User: How does an antibody grip a site that mixes greasy side chains with hydroxyls, charges and open backbone? The target is an RNA-binding protein from Gammaproteobacteria.

Target: MVIMLFNVPADASVDELRDFLAGHGMSDASDLELVPGDGSQPAATFRLPVSASVAETVAEHLKGKVWREHVLGAQALLMTSH

Starting antibody Fv: VH: QVQLVQSGAEVKKPGSSVKVSCKASGYTSTLYASHWVRQAPGQGLEWIGYIIPSLGLTEYNQKFKDKATITADESTNTAYMELSSLRSEDTAVYYCARDGEDGLYWGQGTLVTVSS VL: DIQMTQSPSTLSASVGDRVTITCSASSSVKDLHWYQQKPGKAPKLLIYTVSNLASGVPARFSGSGSGTEFTLTISSLQPDDFATYYCHQDYKPPWTFGQGTKVEVK

Co-folded model of the target and the binder:
């Protein structure tokens, strides 16, 4: 399952994202990617080896977490079944 | 490969409680959900709830929220479910299961019998 | 809650038969799994995410469907396939199972 983080620090690196996720119990996260967007709000994506419903619970847990003074948004991307 | 080994069968009196354990071995990841499912004699499967131990998060089927308490000990890779105020209708096989992208991986089951 | 209804509840069949079991959800689900259970044993995963065959499961098993209607098919029933089959949705809590379909010797 893929989770998208919103409002990440604009200068964050993949290594910093990995460390943040590991510090929150998600060291199994893979396919870490920074999404530059159109410049309005930096985002990131990562994959967890869990069901869609568990991924939604993880996303709700991440909403409102603070990373380098940024309050994060999060959403599970339900890209299943093909 | 992950193996889930549950504690042994229990015989309990009405009004008492029971705590069932589920130890995982063979492979450990830092993020997982541990589920509990029951099957009454001759009946189908009912999901009770789960815990994500690394996040300290639980989710319950509302039917069981006043009956079951799910906990975990990450240091021993063990999940627990406590059933309170046991009644005869709580007689069932209780399974633990681990969540994955490709469905549930099950323990062997624990029979809990509630009788006078 | 998403109610899962299986049909038929019991099916009598012979070795070599094509067996079809259906699962109907009360609202749309994106994740549906099929499990096989034999007496005294834990359920065993057969099909995950509608149509993907689990590791070590024979190719005579297949799954299909979308939305609210899903099908498990056994193309040529074998003696090892007499068991009870459950569909399971883990899309929205509470996760629910179908009531089961018992496939028994005719």
């Amino acid at each position: 399952m893929v989770i998208m983080l919103f409002n990440v620090p604009a200068d964050a690196s993949v290594d910093e994202l990995r460390d943040f996720l590991a510090g929150h119990g998600m060291s199994d996260a893979s396919d870490l990617e920074l999404v530059p967007g159109d410049g309005s709000q930096p985002a990131a994506t990562f994959r967890l080896p869990v069901s869609a419903s568990v991924a939604e619970t993880v996303a709700e847990h991440l909403k409102g977490k603070v990373w380098r003074e940024h309050v994060l948004g999060a959403q599970a991307l339900l890209m299943t079944s093909h | 490969q992950v193996q889930l080994v549950q504690s042994g069968a229990e015989v309990k009196k009405p009004g008492s409680s029971v705590k069932v354990s589920c130890k995982a071995s063979g492979y450990t990841s830092t993020l997982y959900a541990s589920h509990w499912v029951r099957q009454a004699p001759g009946q189908g499967l009912e999901w009770i709830g789960y815990i994500i131990p690394s996040l300290g998060l639980t989710e319950y089927n509302q039917k069981f929220k006043d009956k079951a308490t799910i906990t975990a000990d990450e240091s021993t890779n063990t999940a627990y479910m406590e059933l309170s105020s046991l009644r005869s209708e709580d007689t069932a096989v209780y399974y633990c299961a681990r969540d994955g992208e490709d469905g549930l991986y099950w323990g062997q089951g624990t029979l809990v019998t509630v009788s006078s | 809650d998403i109610q899962m209804t299986q049909s038929p509840s019991t099916l009598s069949a012979s070795v070599g038969d094509r067996v079809t079991i259906t699962c109907s959800a009360s609202s749309s689900v994106k994740d549906l799994h099929w499990y096989q259970q034999k007496p005294g044993k834990a359920p065993k995963l057969l099909i995950y995410t509608v149509s993907n065959l689990a590791s070590g499961v024979p190719a005579r098993f297949s799954g299909s469907g979308s939305g609210t209607e899903f099908t498990l098919t056994i193309s040529s029933l074998q003696p090892d396939d007499f068991a009870t089959y459950y569909c399971h949705q883990d899309y929205k809590p509470p996760w629910t199972f179908g009531q089961g379909t018992k496939v028994e010797v005719k």

Reply: It must cover a helix and nearby loops while satisfying the polar groups it buries. Every structure and outcome here is a computed prediction, not an assay result. Binder residues are marked HC (heavy chain) or LC (light chain), numbered sequentially along each; unmarked residues are the target's. Each candidate is compared with the parent sequence, the best design so far.

User: What happens to binding with tyrosine in place of HC Ile52 and serine in place of HC Gly100?

Reply: Binding probably improves, making this the parent sequence. The isoleucine touches Thr57, whereas the tyrosine lies against Val54 and Val58 and hydrogen-bonds to Asp28. The serine, like the glycine, only grazes the loop around Val50. HC Thr30 and HC Leu31 lose backbone bonds to Asp28. A ring plausibly suits the valines, but neither swap is tested alone.

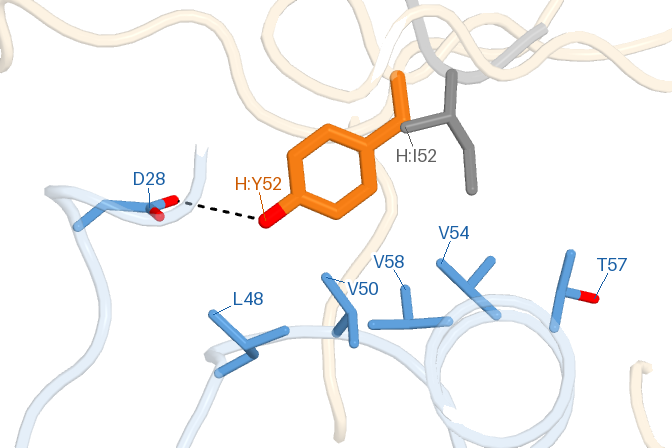
Tyrosine in place of HC Ile52 near Asp28, Val54 and Val58, with the old side chain gray, the new orange and target residues blue. Here and below, any dashes link polar atoms that lie close in one sampled model; only those that persist from model to model count as bonds in the text.

User: Characterise the outcome of alanine in place of HC Pro53.

Reply: Essentially unchanged binding is predicted, so proline stays. Neither residue holds a steady contact with the target.

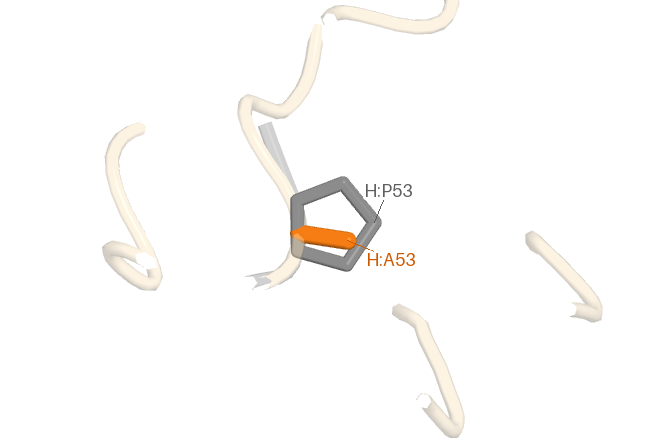
Alanine in place of HC Pro53, with no target residue close enough to draw.

User: Do serine in place of HC Thr30 and tyrosine in place of LC Asp31 damage binding?

Reply: They don't; predicted binding is stable, and neither is kept. The serine skims Asp28 as the threonine does. The tyrosine rests on Ala52, which the aspartate hardly reaches, without evident benefit.

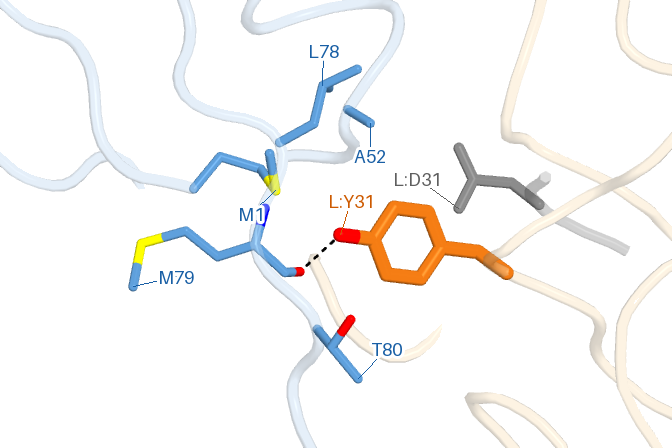
Tyrosine in place of LC Asp31 near Met1, Ala52 and Met79.

User: Does glutamate in place of HC Asp99 make the binder stickier?

Reply: No, less sticky in the prediction, so aspartate stays. Both acids touch Val50 and bond to the side chain and backbone of Ser51. However, HC Glu101 loses its hold on Met1 and its salt bridge to Arg47. The extra methylene may displace the loop, outweighing contacts gained elsewhere.

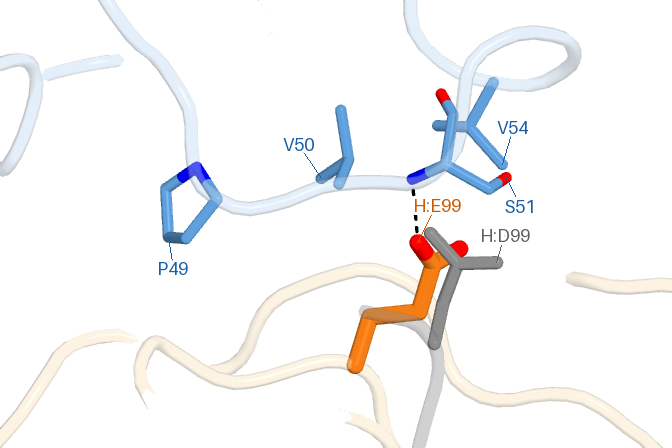
Glutamate in place of HC Asp99 near Val50, Ser51 and Val54.

User: With serine in place of LC Lys30 and tyrosine in place of LC Asp31, would binding get stronger?

Reply: Yes, it is expected to, and both swaps carry forward. The lysine has no steady contact, while the serine brushes Met79, Thr80 and Ser81. The tyrosine now nestles against Met1, Ala52 and Met79 and bonds to the Met79 backbone. LC Asp90 also engages Ser51 and Ser53. Since this tyrosine brings no gain in the earlier pair, a smaller neighbour may let it settle, though the serine could also help independently.

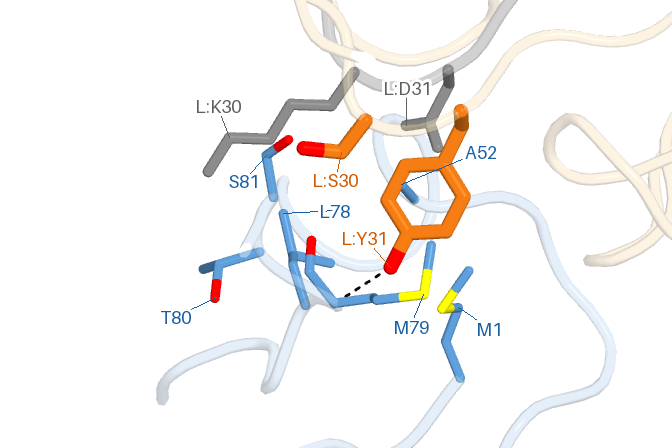
Serine in place of LC Lys30 and tyrosine in place of LC Asp31 near Met1, Ala52 and Met79 to Ser81.

User: Do tryptophan in place of HC Tyr32 and alanine in place of HC Leu57 leave binding better or worse?

Reply: Far worse, by prediction, and both are dropped. The tyrosine rests on Pro49, but tryptophan finds no steady partner. Leucine covers Val58 and His61, while alanine merely grazes Thr57. Either loss of nonpolar contact could be responsible.

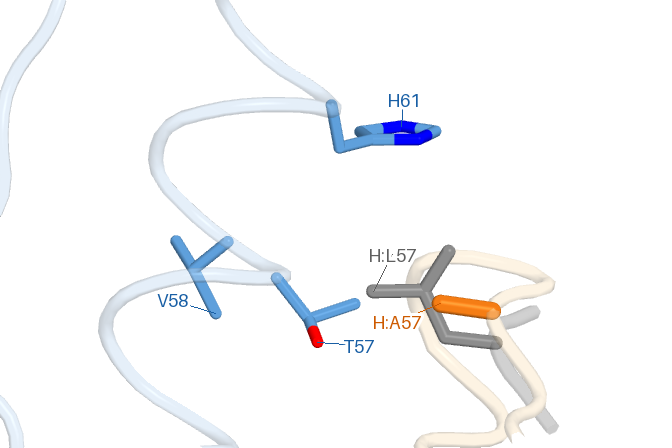
Alanine in place of HC Leu57 near Thr57, Val58 and His61.

User: What happens with proline in place of HC Tyr52 and arginine in place of LC Tyr91?

Reply: Binding probably deteriorates sharply, so both tyrosines remain. Proline touches Thr57 instead of Val54 and Val58, and arginine loses a faint contact with Leu78. The binder shifts on the target, and HC Ser54 lets go of Gly25. Losing the ring over the valines is a plausible cause, but the swaps cannot be separated.

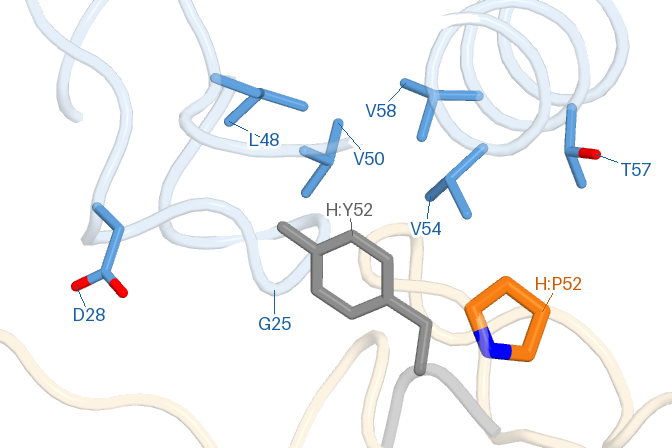
Proline in place of HC Tyr52 near Val54, Thr57 and Val58.

User: Characterise the outcome of glutamine in place of HC Leu57 and aspartate in place of LC Ser30.

Reply: Severely impaired binding is predicted, and neither is kept. Glutamine trades leucine's nonpolar contact with Val58 and His61 for a hydrogen bond to His61. Aspartate loses serine's light touch on Met79 to Ser81, and LC Tyr31 leaves Met1. Both changes may contribute.

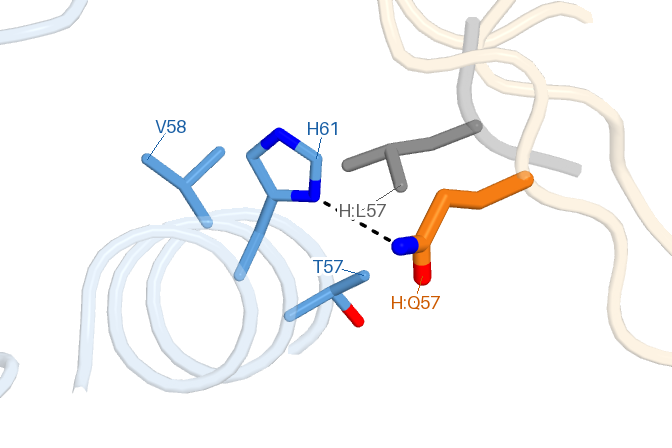
Glutamine in place of HC Leu57 near Thr57, Val58 and His61.

User: Does asparagine in place of HC Ser54 damage binding?

Reply: It does; predicted binding suffers, so serine stays. Both sit against Gly25, but only serine bonds to its backbone. The short hydroxyl seems to fit a spacing that the longer amide misses.

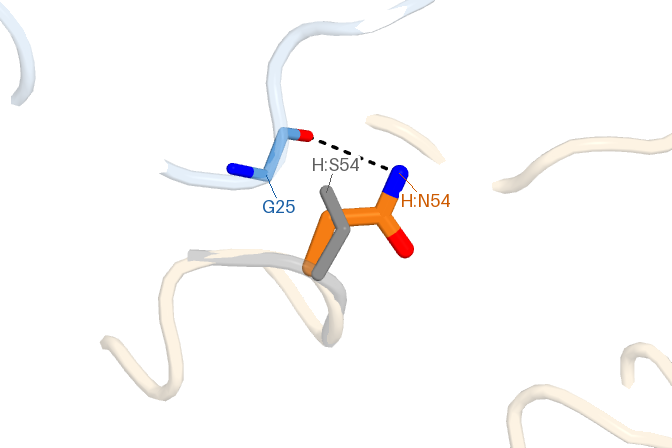
Asparagine in place of HC Ser54 beside Gly25.

User: Does serine in place of HC Leu57 make the binder stickier?

Reply: No, far less sticky in the model, so leucine stays. Serine hardly reaches Thr57 and His61 and abandons Val58. This lone swap shows that the position matters. Together with the alanine and glutamine candidates, it suggests that this part of the helix needs a sizeable nonpolar cover.

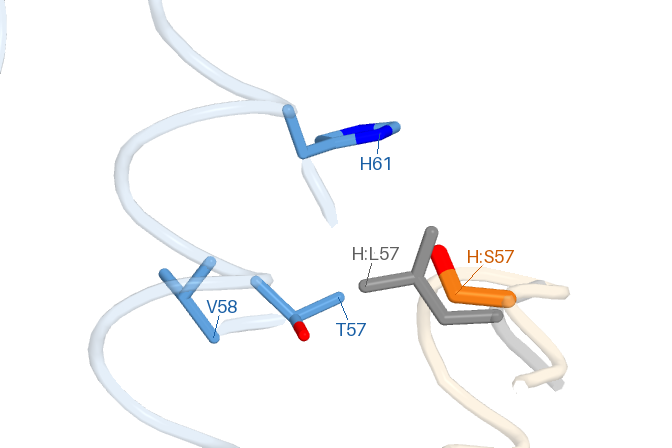
Serine in place of HC Leu57 near Thr57, Val58 and His61.

User: With leucine in place of LC Pro93, would binding get stronger?

Reply: Yes, it is predicted to, and this becomes the parent sequence. Both residues lean on Ser53, so the direct contact explains little. HC Tyr50 gains a hydrogen bond to Thr57, which HC Glu59 now touches too, perhaps because the helix seats better.

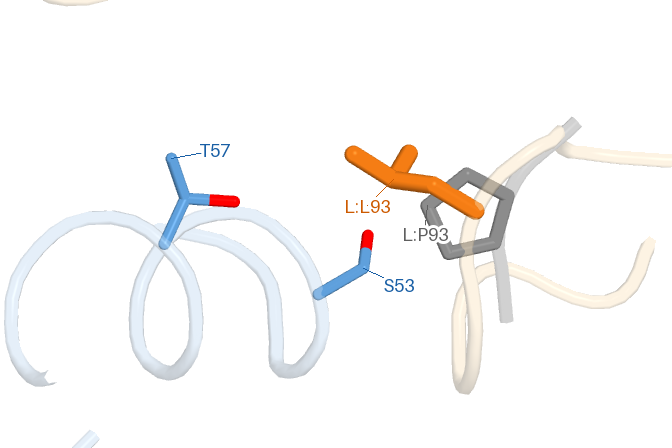
Leucine in place of LC Pro93 near Ser53 and Thr57.

User: Does serine in place of HC Asp102 leave binding better or worse?

Reply: Neither; computed binding looks about equal, and aspartate stays. Neither side chain engages the target steadily, which may be why the charge matters little.

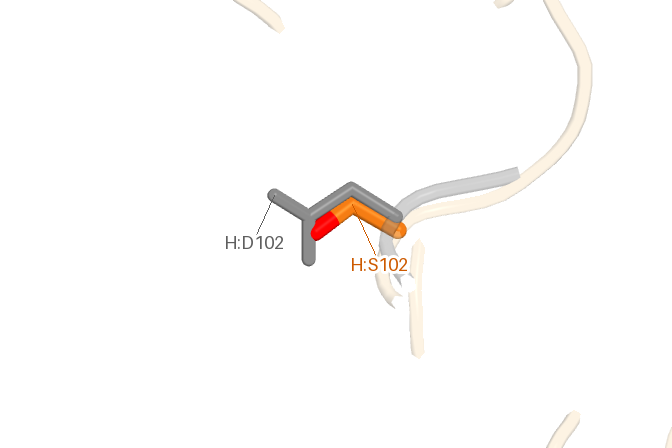
Serine in place of HC Asp102, with no target residue within drawing range.

User: What happens with lysine in place of LC Leu93?

Reply: Binding probably deteriorates, so leucine remains. Lysine gives up Ser53 to hydrogen-bond with Thr57. HC Tyr50 loses its own bond to Thr57 and its contact with Val54, and HC Leu57 slips off Val58. The lysine may compete for Thr57 and unsettle the heavy chain's grip.

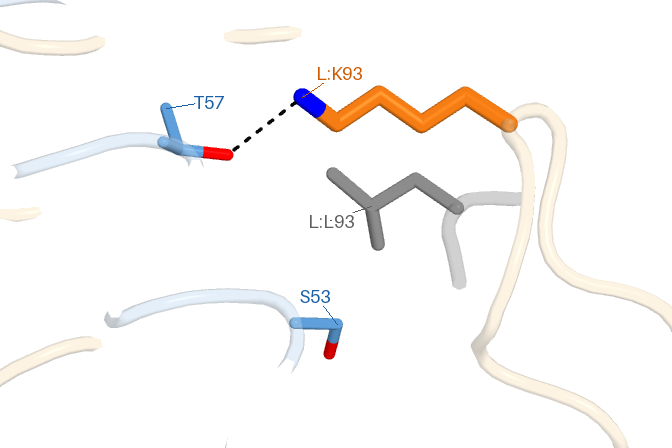
Lysine in place of LC Leu93 near Ser53 and Thr57.

User: Characterise the outcome of glutamine in place of LC Trp95.

Reply: Improved binding is predicted, and the swap carries forward. Tryptophan presses against Ser51 and bonds to Ser53, whereas glutamine hydrogen-bonds to both. An amide, able to donate and accept, seems a better match for these hydroxyls than a bulky ring.

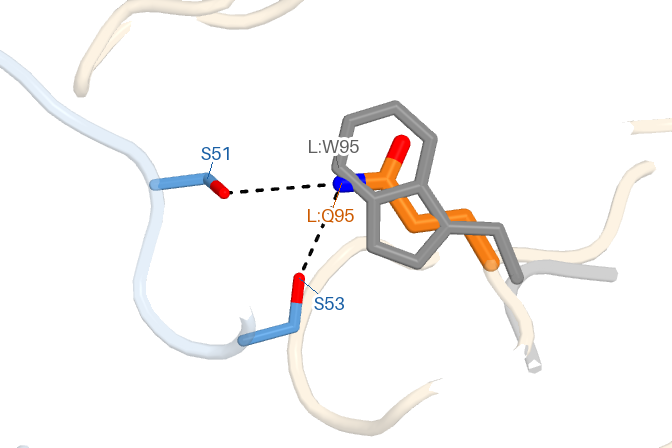
Glutamine in place of LC Trp95 near Ser51 and Ser53.

User: Does histidine in place of LC Leu93 damage binding?

Reply: It doesn't; modelled binding is stable, and leucine stays. Histidine keeps the Ser53 contact, adds a hydrogen bond there and touches Val54, but LC Lys92 loses its salt bridge to Glu56. These changes may cancel.

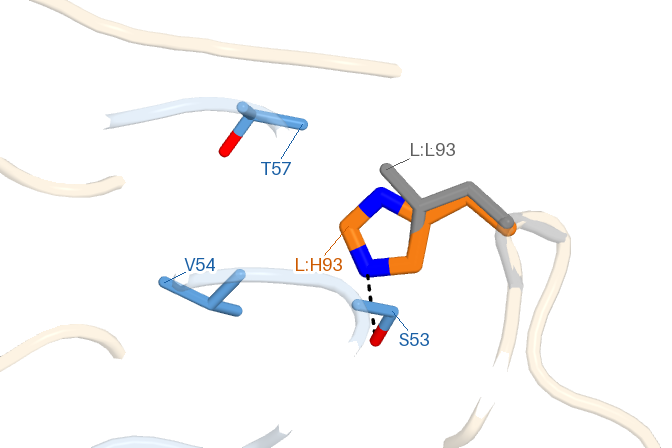
Histidine in place of LC Leu93 near Ser53, Val54 and Thr57.

User: Which design is best overall, and what does this target want?

Reply: The candidate that introduces LC Gln95 is best, with predicted binding far better than the start. It also carries HC Tyr52, HC Ser100, LC Ser30, LC Tyr31 and LC Leu93.

Final sequence: VH: QVQLVQSGAEVKKPGSSVKVSCKASGYTSTLYASHWVRQAPGQGLEWIGYIYPSLGLTEYNQKFKDKATITADESTNTAYMELSSLRSEDTAVYYCARDSEDGLYWGQGTLVTVSS VL: DIQMTQSPSTLSASVGDRVTITCSASSSVSYLHWYQQKPGKAPKLLIYTVSNLASGVPARFSGSGSGTEFTLTISSLQPDDFATYYCHQDYKLPQTFGQGTKVEVK

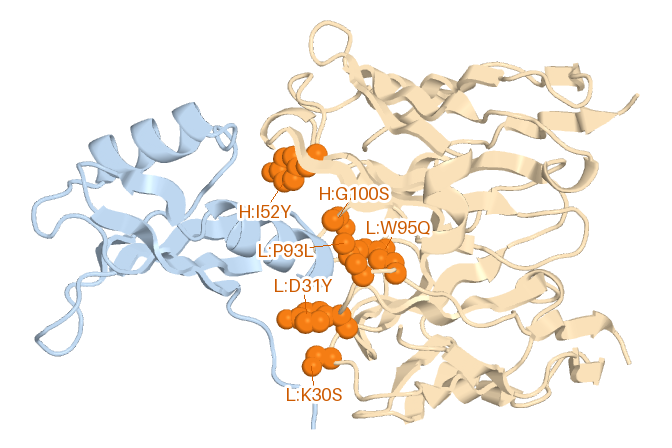
The final complex, with the target pale blue, the binder pale orange and side chains that differ from the start as orange spheres.

The predictions favor nonpolar cover for the helix at Val54, Val58 and His61, supplied by HC Tyr52 and, most clearly, HC Leu57. Around Ser51 and Ser53 they favor well-fitted polar groups, HC Asp99 and LC Gln95, with leucine or histidine at LC 93. At the edges, HC Ser54 bonds to the Gly25 backbone, the LC Ser30 and LC Tyr31 pair holds the Met79 loop, and HC Glu101 and LC Lys92 form salt bridges to Arg47 and Glu56.

They disfavor small or polar residues at HC 57, longer side chains at HC 54 and HC 99, and lysine at LC 93. A new hydrogen bond is not expected to pay when it costs nonpolar contact along the helix.